Designing an antibody Fv against an Anaeromyxobacter anti-sigma-factor antagonist

The binder covers a mostly helical face of the Anaeromyxobacter anti-sigma-factor antagonist, where a hydrophobic patch lies among charged side chains and beside a loop arginine.

Target sequence: MLHLRLEHRNGALVVTPLAARLDAESAVELRTLIAGQAVGRRRVVVSLEHVATMDGSALAALISILKSMDPGAELRLARASPSVRALLARTRLDALFPTFDDEAAALGG

Starting design: VH: EVQLVESGGGLVQPGGSLRLSCAASGFTLSNSSIHWVRQAPGKGLEWVAGISLIYGLPYYADSVKGRFTISADTSKNTAYLQMNSLRAEDTAVYYCARDAYDLWQGLEYWGQGTLVTVSS VL: DIQMTQSPSSLSASVGDRVTITCRASQDVSIFLAWYQQKPGKAPKLLISWADDLVSGVPSRFSGSGSGTDFTLTISSLQPEDFATYYCQQSLGESDTFGQGTKVEIK

Structure prediction before any mutation:
Amino acid sequence: MLHLRLEHRNGALVVTPLAARLDAESAVELRTLIAGQAVGRRRVVVSLEHVATMDGSALAALISILKSMDPGAELRLARASPSVRALLARTRLDALFPTFDDEAAALGG
Amino acid sequence: EVQLVESGGGLVQPGGSLRLSCAASGFTLSNSSIHWVRQAPGKGLEWVAGISLIYGLPYYADSVKGRFTISADTSKNTAYLQMNSLRAEDTAVYYCARDAYDLWQGLEYWGQGTLVTVSS
Amino acid sequence: DIQMTQSPSSLSASVGDRVTITCRASQDVSIFLAWYQQKPGKAPKLLISWADDLVSGVPSRFSGSGSGTDFTLTISSLQPEDFATYYCQQSLGESDTFGQGTKVEIK
């Protein structure tokens, strides 16, 4: 069971997974819990504050969430660890998911 | 339009060094990832190195780690591959390539390639 | 490194044939697999992204499928311009790796 915090700020959804590892099972739950909440939002912020590692299935779930959002909507990441940033670069998702130092920065702009 | 033009290839002796350049136009390097892929004569493709200029993160194939360095000069909109301690098995056409700019994973834009020959 | 093995290494086919090329990864690469076409003397051309997403401008006779370790490229009705070498590439591992290639030749 994936535990996460949901917040609604300025028309954006902020999602904070509380697990240290995001894997295939967590990815399914993340998508399930976010899918209905993301409808009509211009911006979803996923805070990786507690996340030390992600695997390819977790990244695929983020792609799936983005594809389900309205055209022009963004999925932004906050507080990605060095290992998660390296994974984003290797999978070429660093351009697809803008990354920020914290949630406030991800909510700006 | 996006264009990539490689230069700097040539003949070099084993143990020598060579620097390849990849001049980019139609996009700004600082918002992209650049890769080098080589192809030995009559052989398949081999990825050599990549760099995320968004994060400033280079990464390398095991076969070239410690010998090759990928870098970029964003003021000249140019990426580089510094190749040191060259070996005969490094002989190949070297392509620079950019990830798809929009929503696609993969190397969408490629240069014409530059030939590097390592021979006595 | 994650090893990518393509099958077959080469095949002969006629215009109009359905052609299927497979790619197997030594480790789970999820959806992070791309397909390329390369003609002699030319740089490769990206066809498929994320295992099954057709890149803009690529003819709809090309399709991709699979996830994890087993992937397939299909050409539903081979055209004269499709005789080329095809490569898969994974980009989940610490190094990218290409398959060894599949040459599609005129029968």

All structures here, and all gains and losses in binding, are computed estimates rather than measurements. Numbering is sequential along each chain. Binder residues are marked VH or VL, and unmarked residues are the target's. Each candidate is built on the template, the best design so far.

What is the net effect of VH Y55E with VL F32Y and W50K? VH Tyr55 hydrogen-bonds to Thr99, while VL Phe32 and VL Trp50 cover Ile63 and Leu93.

Result: A large predicted loss, with no reliable pose. Putting charges in place of two aromatic rings probably spoils hydrophobic packing.

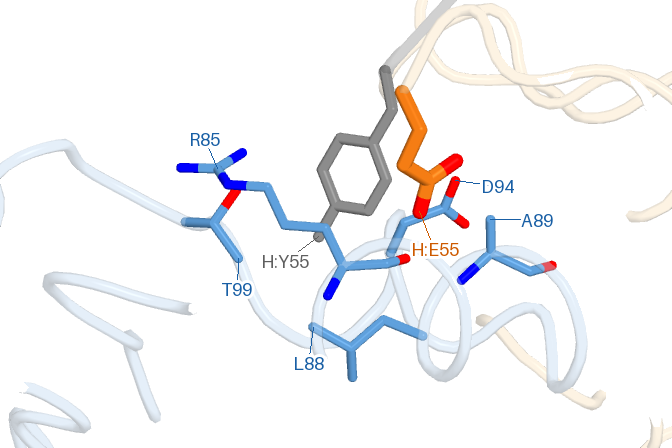
VH Y55E overlaid on the template's pose near Asp94 and Thr99, with the old side chain gray, the new orange and target residues blue. Here and below, any dashes link polar atoms that lie close in one sampled model; a bond that most other predictions lack is treated as absent in the text.

If VH I54H, Y55E and D99E and VL D96E are made, does binding suffer? VH Ile54 and VH Tyr55 touch Asp94, and both binder aspartates form salt bridges with Arg92.

Result: Yes, predicted binding suffers greatly. VL Glu96 keeps its bridge, but VH Glu99 does not, and VH Glu55 sits near Asp94, likely repelling it.

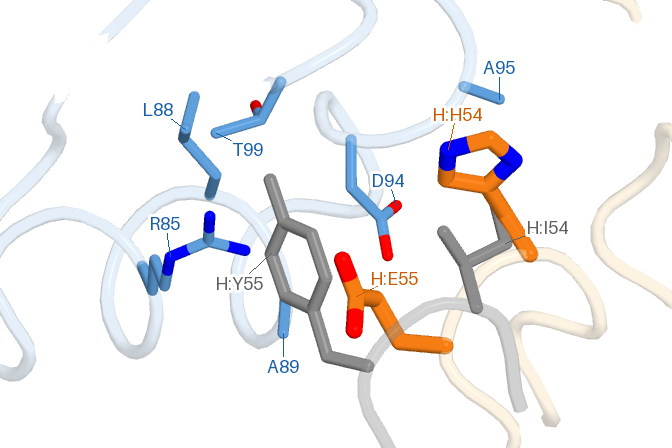
VH Y55E and I54H beside Ala89, Asp94 and Ala95.

Would VL I31L and S91G be a step backward? VL Ile31 rests on Ala60, and VL Ser91 grazes Arg90, Thr91 and Arg92.

Result: Yes, modelled binding worsens sharply and the pose becomes uncertain. The modest original contacts do not explain why.

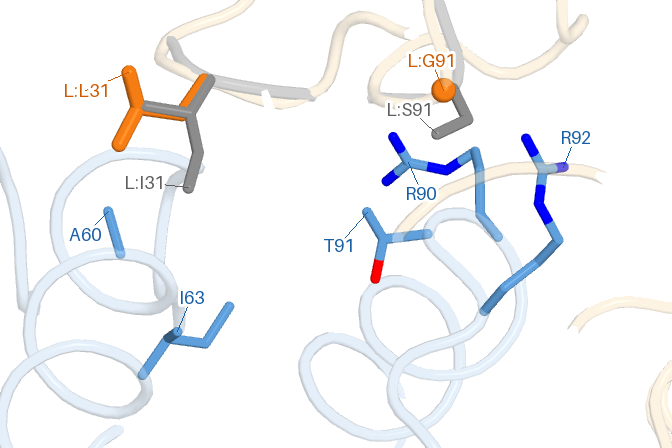
VL S91G and I31L with Ala60, Arg90 and Arg92.

What comes of VH S52V and D99G with VL F32M and G93H? VH Ser52 hydrogen-bonds to Asp94, VH Asp99 pairs with Arg92, VL Phe32 covers the hydrophobic patch, and the VL Gly93 backbone bonds to Arg90.

Result: A large computed loss, without a dependable pose. Removing polar partners and a ring together may undermine several anchors.

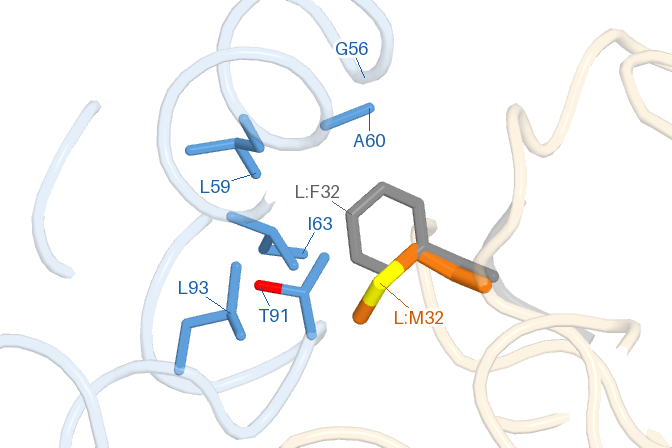
VL F32M overlaid on the template's pose near Leu59, Ile63 and Leu93.

Does binding suffer with VH G106S and VL L92Y? VH Gly106 brushes Arg92, while VL Leu92 lies against Gly56 and bonds to Arg90 through its backbone.

Result: Yes, heavily, in the prediction. No clear pose emerges, perhaps because the larger side chains lack room.

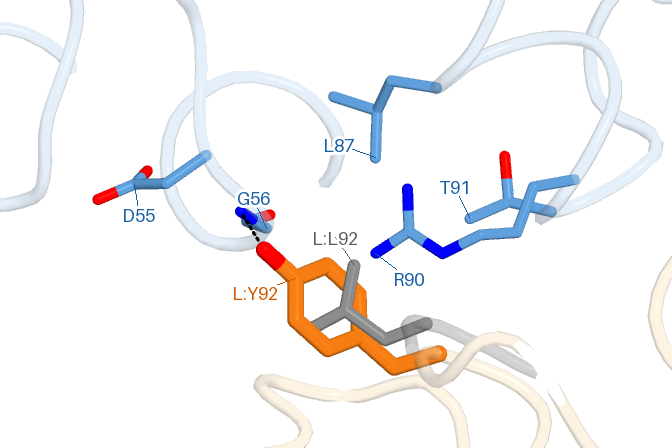
VL L92Y near Gly56, Leu87 and Arg90.

Would VH D99H with VL F32Q and L92P set the binder back? VH Asp99 pairs with Arg92, VL Phe32 contacts Leu59 and Ile63, and the VL Leu92 backbone bonds to Arg90.

Result: Yes, predicted binding falls steeply, leaving the pose unresolved. Glutamine probably suits the patch poorly, and proline may distort the loop.

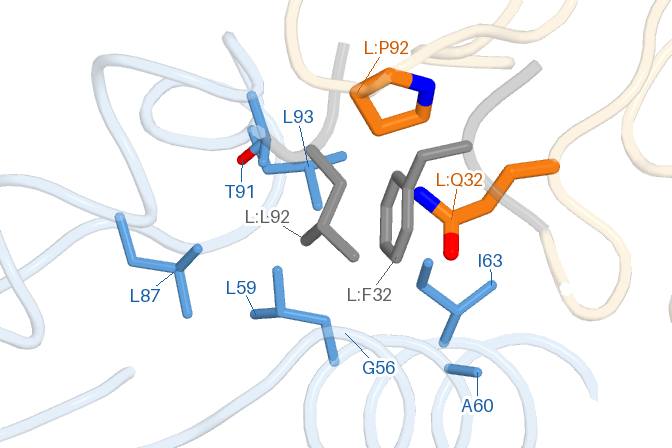
VL F32Q and L92P with Gly56, Leu59 and Ile63.

What is the net effect of VH N31S with VL L92G, G93D and D96S? VH Asn31 has no steady contact, VL Leu92 and VL Gly93 make backbone bonds to Arg90, and VL Asp96 pairs with Arg92.

Result: A large predicted loss, with no trustworthy pose. Serine cannot keep the salt bridge, and moving the glycine may reshape CDR-L3.

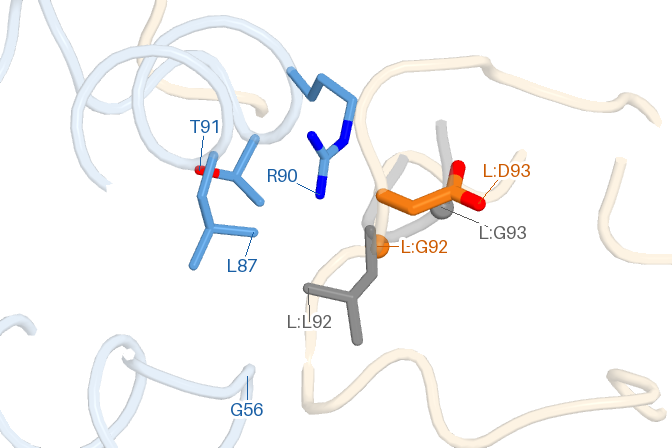
VL L92G and G93D overlaid on the template's pose near Gly56 and Arg90.

If VH L29I, Y55F, D99N and D102G are made, does binding suffer? VH Tyr55 lies against Arg85 and Leu88 and bonds to Thr99, VH Asp99 pairs with Arg92, and the other two lack steady contacts.

Result: No, predicted binding improves, and this becomes the template. VH Phe55 and VH Asn99 stay packed but give up the hydrogen bond and salt bridge. VH Ser52 and VH Leu57 now reach Ala89, and VH Leu103 reaches Leu66. Broader packing may explain the gain, though no change is isolated.

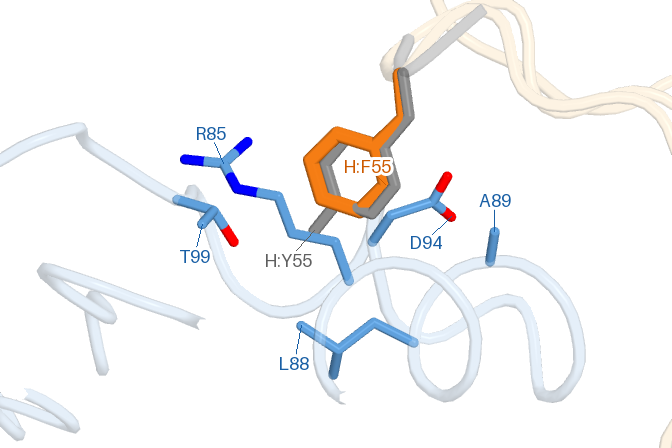
VH Y55F among Arg85, Leu88, Asp94 and Thr99.

Would VH L103M with VL F32V, L92I and D96S be a step backward? VH Leu103 touches Leu66 and Leu96, VL Phe32 and VL Leu92 meet Gly56, and VL Asp96 pairs with Arg92.

Result: Yes, a long one by computation, with no settled pose. Losing the ring and salt bridge is a plausible cause.

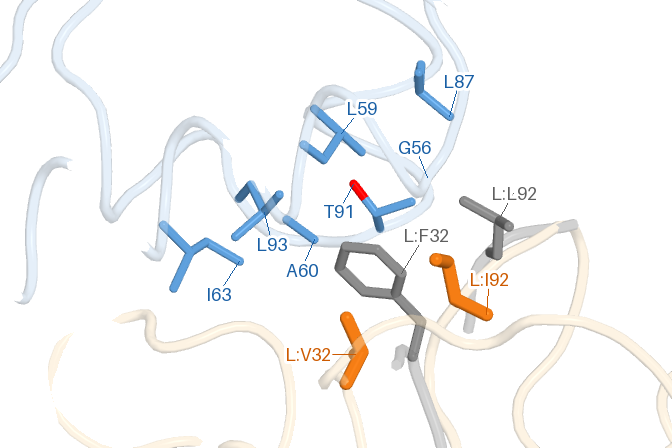
VL F32V and L92I near Gly56, Ile63 and Thr91.

What comes of VH N99D and Q105L with VL S30N? VH Asn99 and VH Gln105 lie against Arg92, and VL Ser30 against Gly56.

Result: A large predicted loss and a doubtful pose. The starting design accommodates VH Asp99, so leucine beside the charged Arg92 is a suspect, though an unproven one.

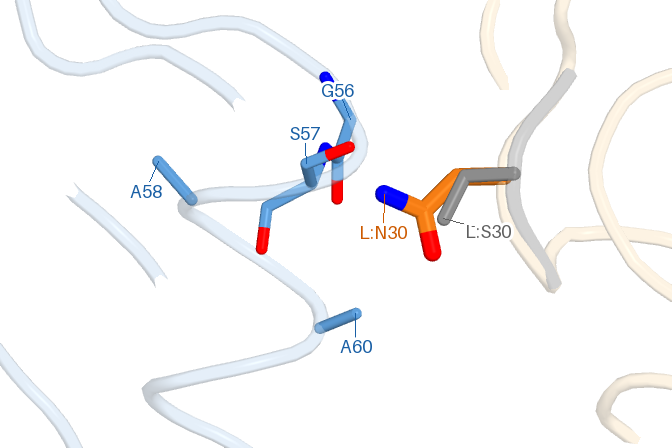
VL S30N overlaid on the template's pose beside Gly56 and Ser57.

Does binding suffer with VH L107T and VL D53E, S91E and G93T? VH Leu107 and VL Ser91 graze Arg92, VL Asp53 pairs with Lys67, and VL Gly93 bonds to Arg90.

Result: Yes, modelled binding declines. The Lys67 bridge survives and VL Glu91 gains one to Arg92, but VL Asp96 loses its own and VL Thr93 lacks the backbone bond. The losses apparently outweigh the gain.

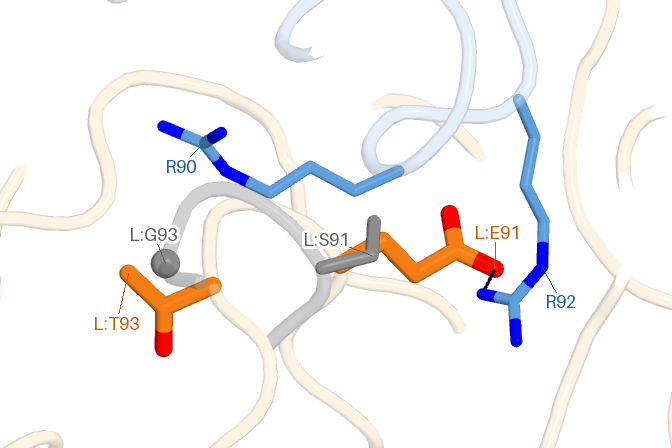
VL S91E and G93T with Arg90 and Arg92.

Would VH Y101I and W104V with VL S30N set the binder back? Neither VH aromatic steadily contacts the target, and VL Ser30 touches Gly56.

Result: No, it is a predicted step forward and the new template. VL Asn30 adds a hydrogen bond to Ser57 and VH Leu103 reaches Lys67, while VH Leu57 leaves Ala89. The bond may help, but VL S30N also appears in an earlier losing candidate, so its companions matter.

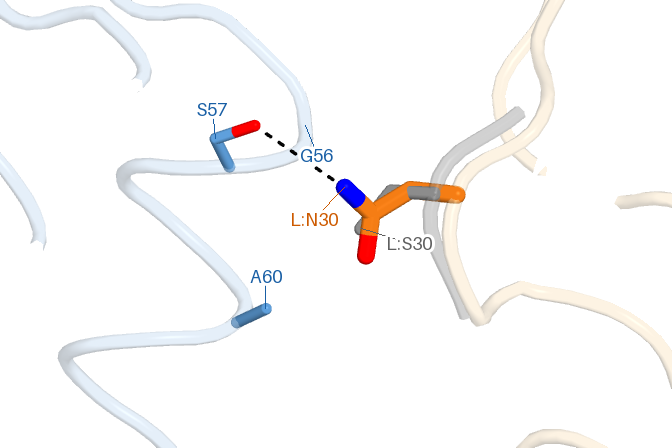
VL S30N beside Gly56, Ser57 and Ala60.

What is the net effect of VH F55L, L57F and L103I with VL L92W? VH Phe55 covers Arg85, Leu88, Asp94 and Thr99, VH Leu57 touches Ala86, VH Leu103 spans Leu66, Lys67 and Leu96, and VL Leu92 meets Gly56.

Result: A net predicted loss. VL Trp92 packs more widely, but VH Leu55 retains only Asp94 of the ring's partners, VH Ile103 misses Leu96, and VL Gly93 loses its Arg90 bond. The added bulk seemingly cannot compensate.

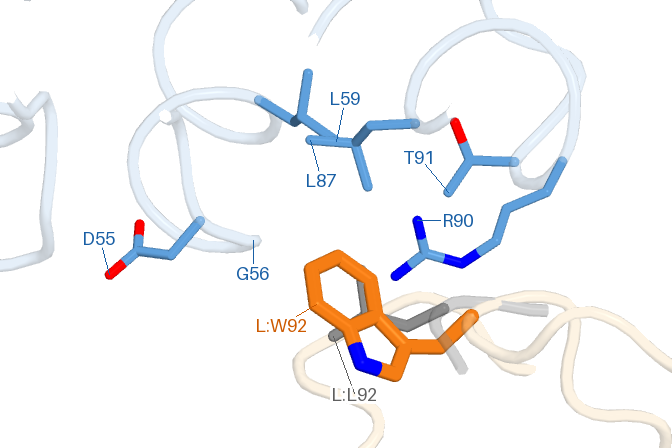
VL L92W among Asp55, Gly56, Leu87 and Thr91.

If VH S52G and L57I and VL F32D are made, does binding suffer? VH Ser52 bonds to Asp94, VH Leu57 touches Ala86, and VL Phe32 covers Leu59, Ile63 and Leu93.

Result: Yes, computed binding drops severely, with no convincing pose. Burying a carboxylate in the hydrophobic patch is probably costly.

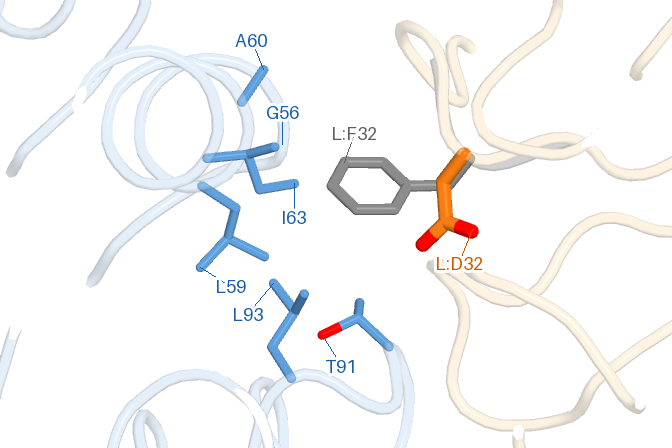
VL F32D overlaid on the template's pose near Leu59, Ile63 and Leu93.

Would VH G102A with VL I31Y be a step backward? VH Gly102 skims Leu96, and VL Ile31 rests on Ala60.

Result: Yes, predicted binding is far worse. Neither new residue holds a steady contact, and VL Trp50 trades Lys67 and Leu96 for Leu93, suggesting that extra bulk shifts the fit.

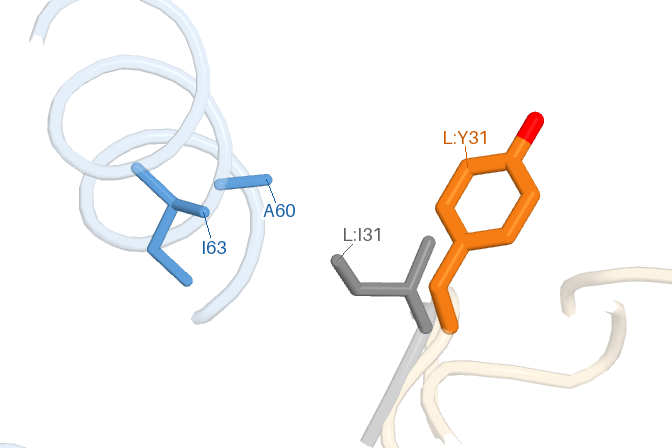
VL I31Y near Ala60 and Ile63.

What comes of VL D52S and S91D? VL Asp52 has no steady contact, and VL Ser91 only brushes Arg90, Thr91 and Arg92.

Result: A net predicted gain, giving a new template. VL Asp91 forms a salt bridge with Arg92 while VL Asp96 keeps its own, so aspartate may fit better than the longer glutamate. VL Ser52 makes no steady contact, though it could contribute indirectly.

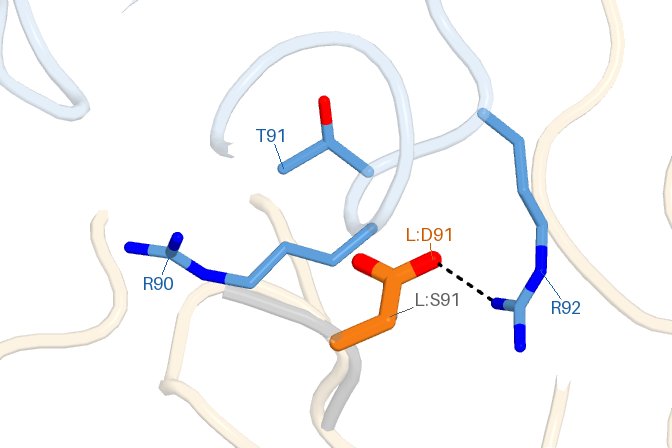
VL S91D with Arg90, Thr91 and Arg92.

Does binding suffer with VL N30H and W50V? VL Asn30 bonds to Ser57, and VL Trp50 covers Ile63, Lys67 and Leu96.

Result: Yes, modelled binding suffers greatly. VL His30 keeps the bond, but VL Val50 loses steady contact and VL Phe32 leaves Thr91. The missing indole ring is the likelier cause.

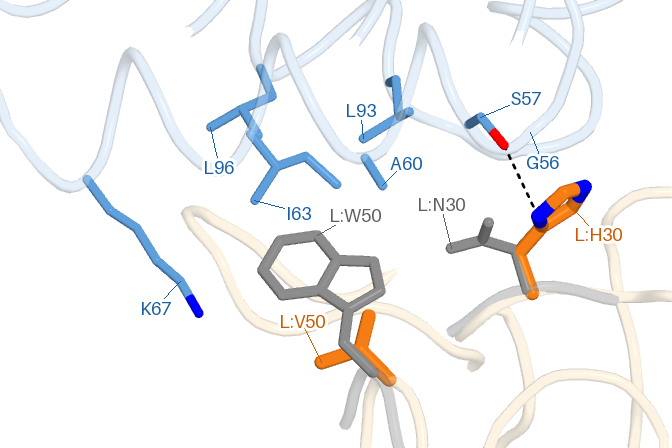
VL N30H and W50V with Ser57, Ile63, Lys67 and Leu96.

The best design carries VH L29I, Y55F, D99N, Y101I, D102G and W104V with VL S30N, D52S and S91D, and is predicted to bind far better than the start.

Final design: VH: EVQLVESGGGLVQPGGSLRLSCAASGFTISNSSIHWVRQAPGKGLEWVAGISLIFGLPYYADSVKGRFTISADTSKNTAYLQMNSLRAEDTAVYYCARNAIGLVQGLEYWGQGTLVTVSS VL: DIQMTQSPSSLSASVGDRVTITCRASQDVNIFLAWYQQKPGKAPKLLISWASDLVSGVPSRFSGSGSGTDFTLTISSLQPEDFATYYCQQDLGESDTFGQGTKVEIK

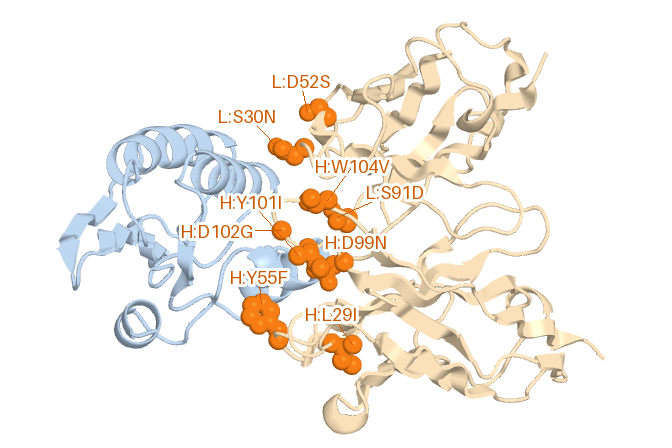
The final complex, with the target pale blue, the binder pale orange and changed side chains as orange spheres.

The predictions favor aromatic rings on this target's helices: VL Phe32 and VL Trp50 around Ile63, and VH Phe55 against Leu88, supported by aliphatic VL Ile31 and VH Leu103. At Arg92 they favor two short acids, VL Asp91 and VL Asp96, with neutral VH Asn99 alongside. Hydrogen bonds complete the interface, from VH Ser52 to Asp94, VL Asn30 to Ser57, and the backbone of VL Leu92 and VL Gly93 to Arg90.

They disfavor shrinking or charging those rings, placing an acid beside Asp94, and disturbing the CDR-L3 backbone. Because every candidate combines changes, these preferences for single positions remain inferences.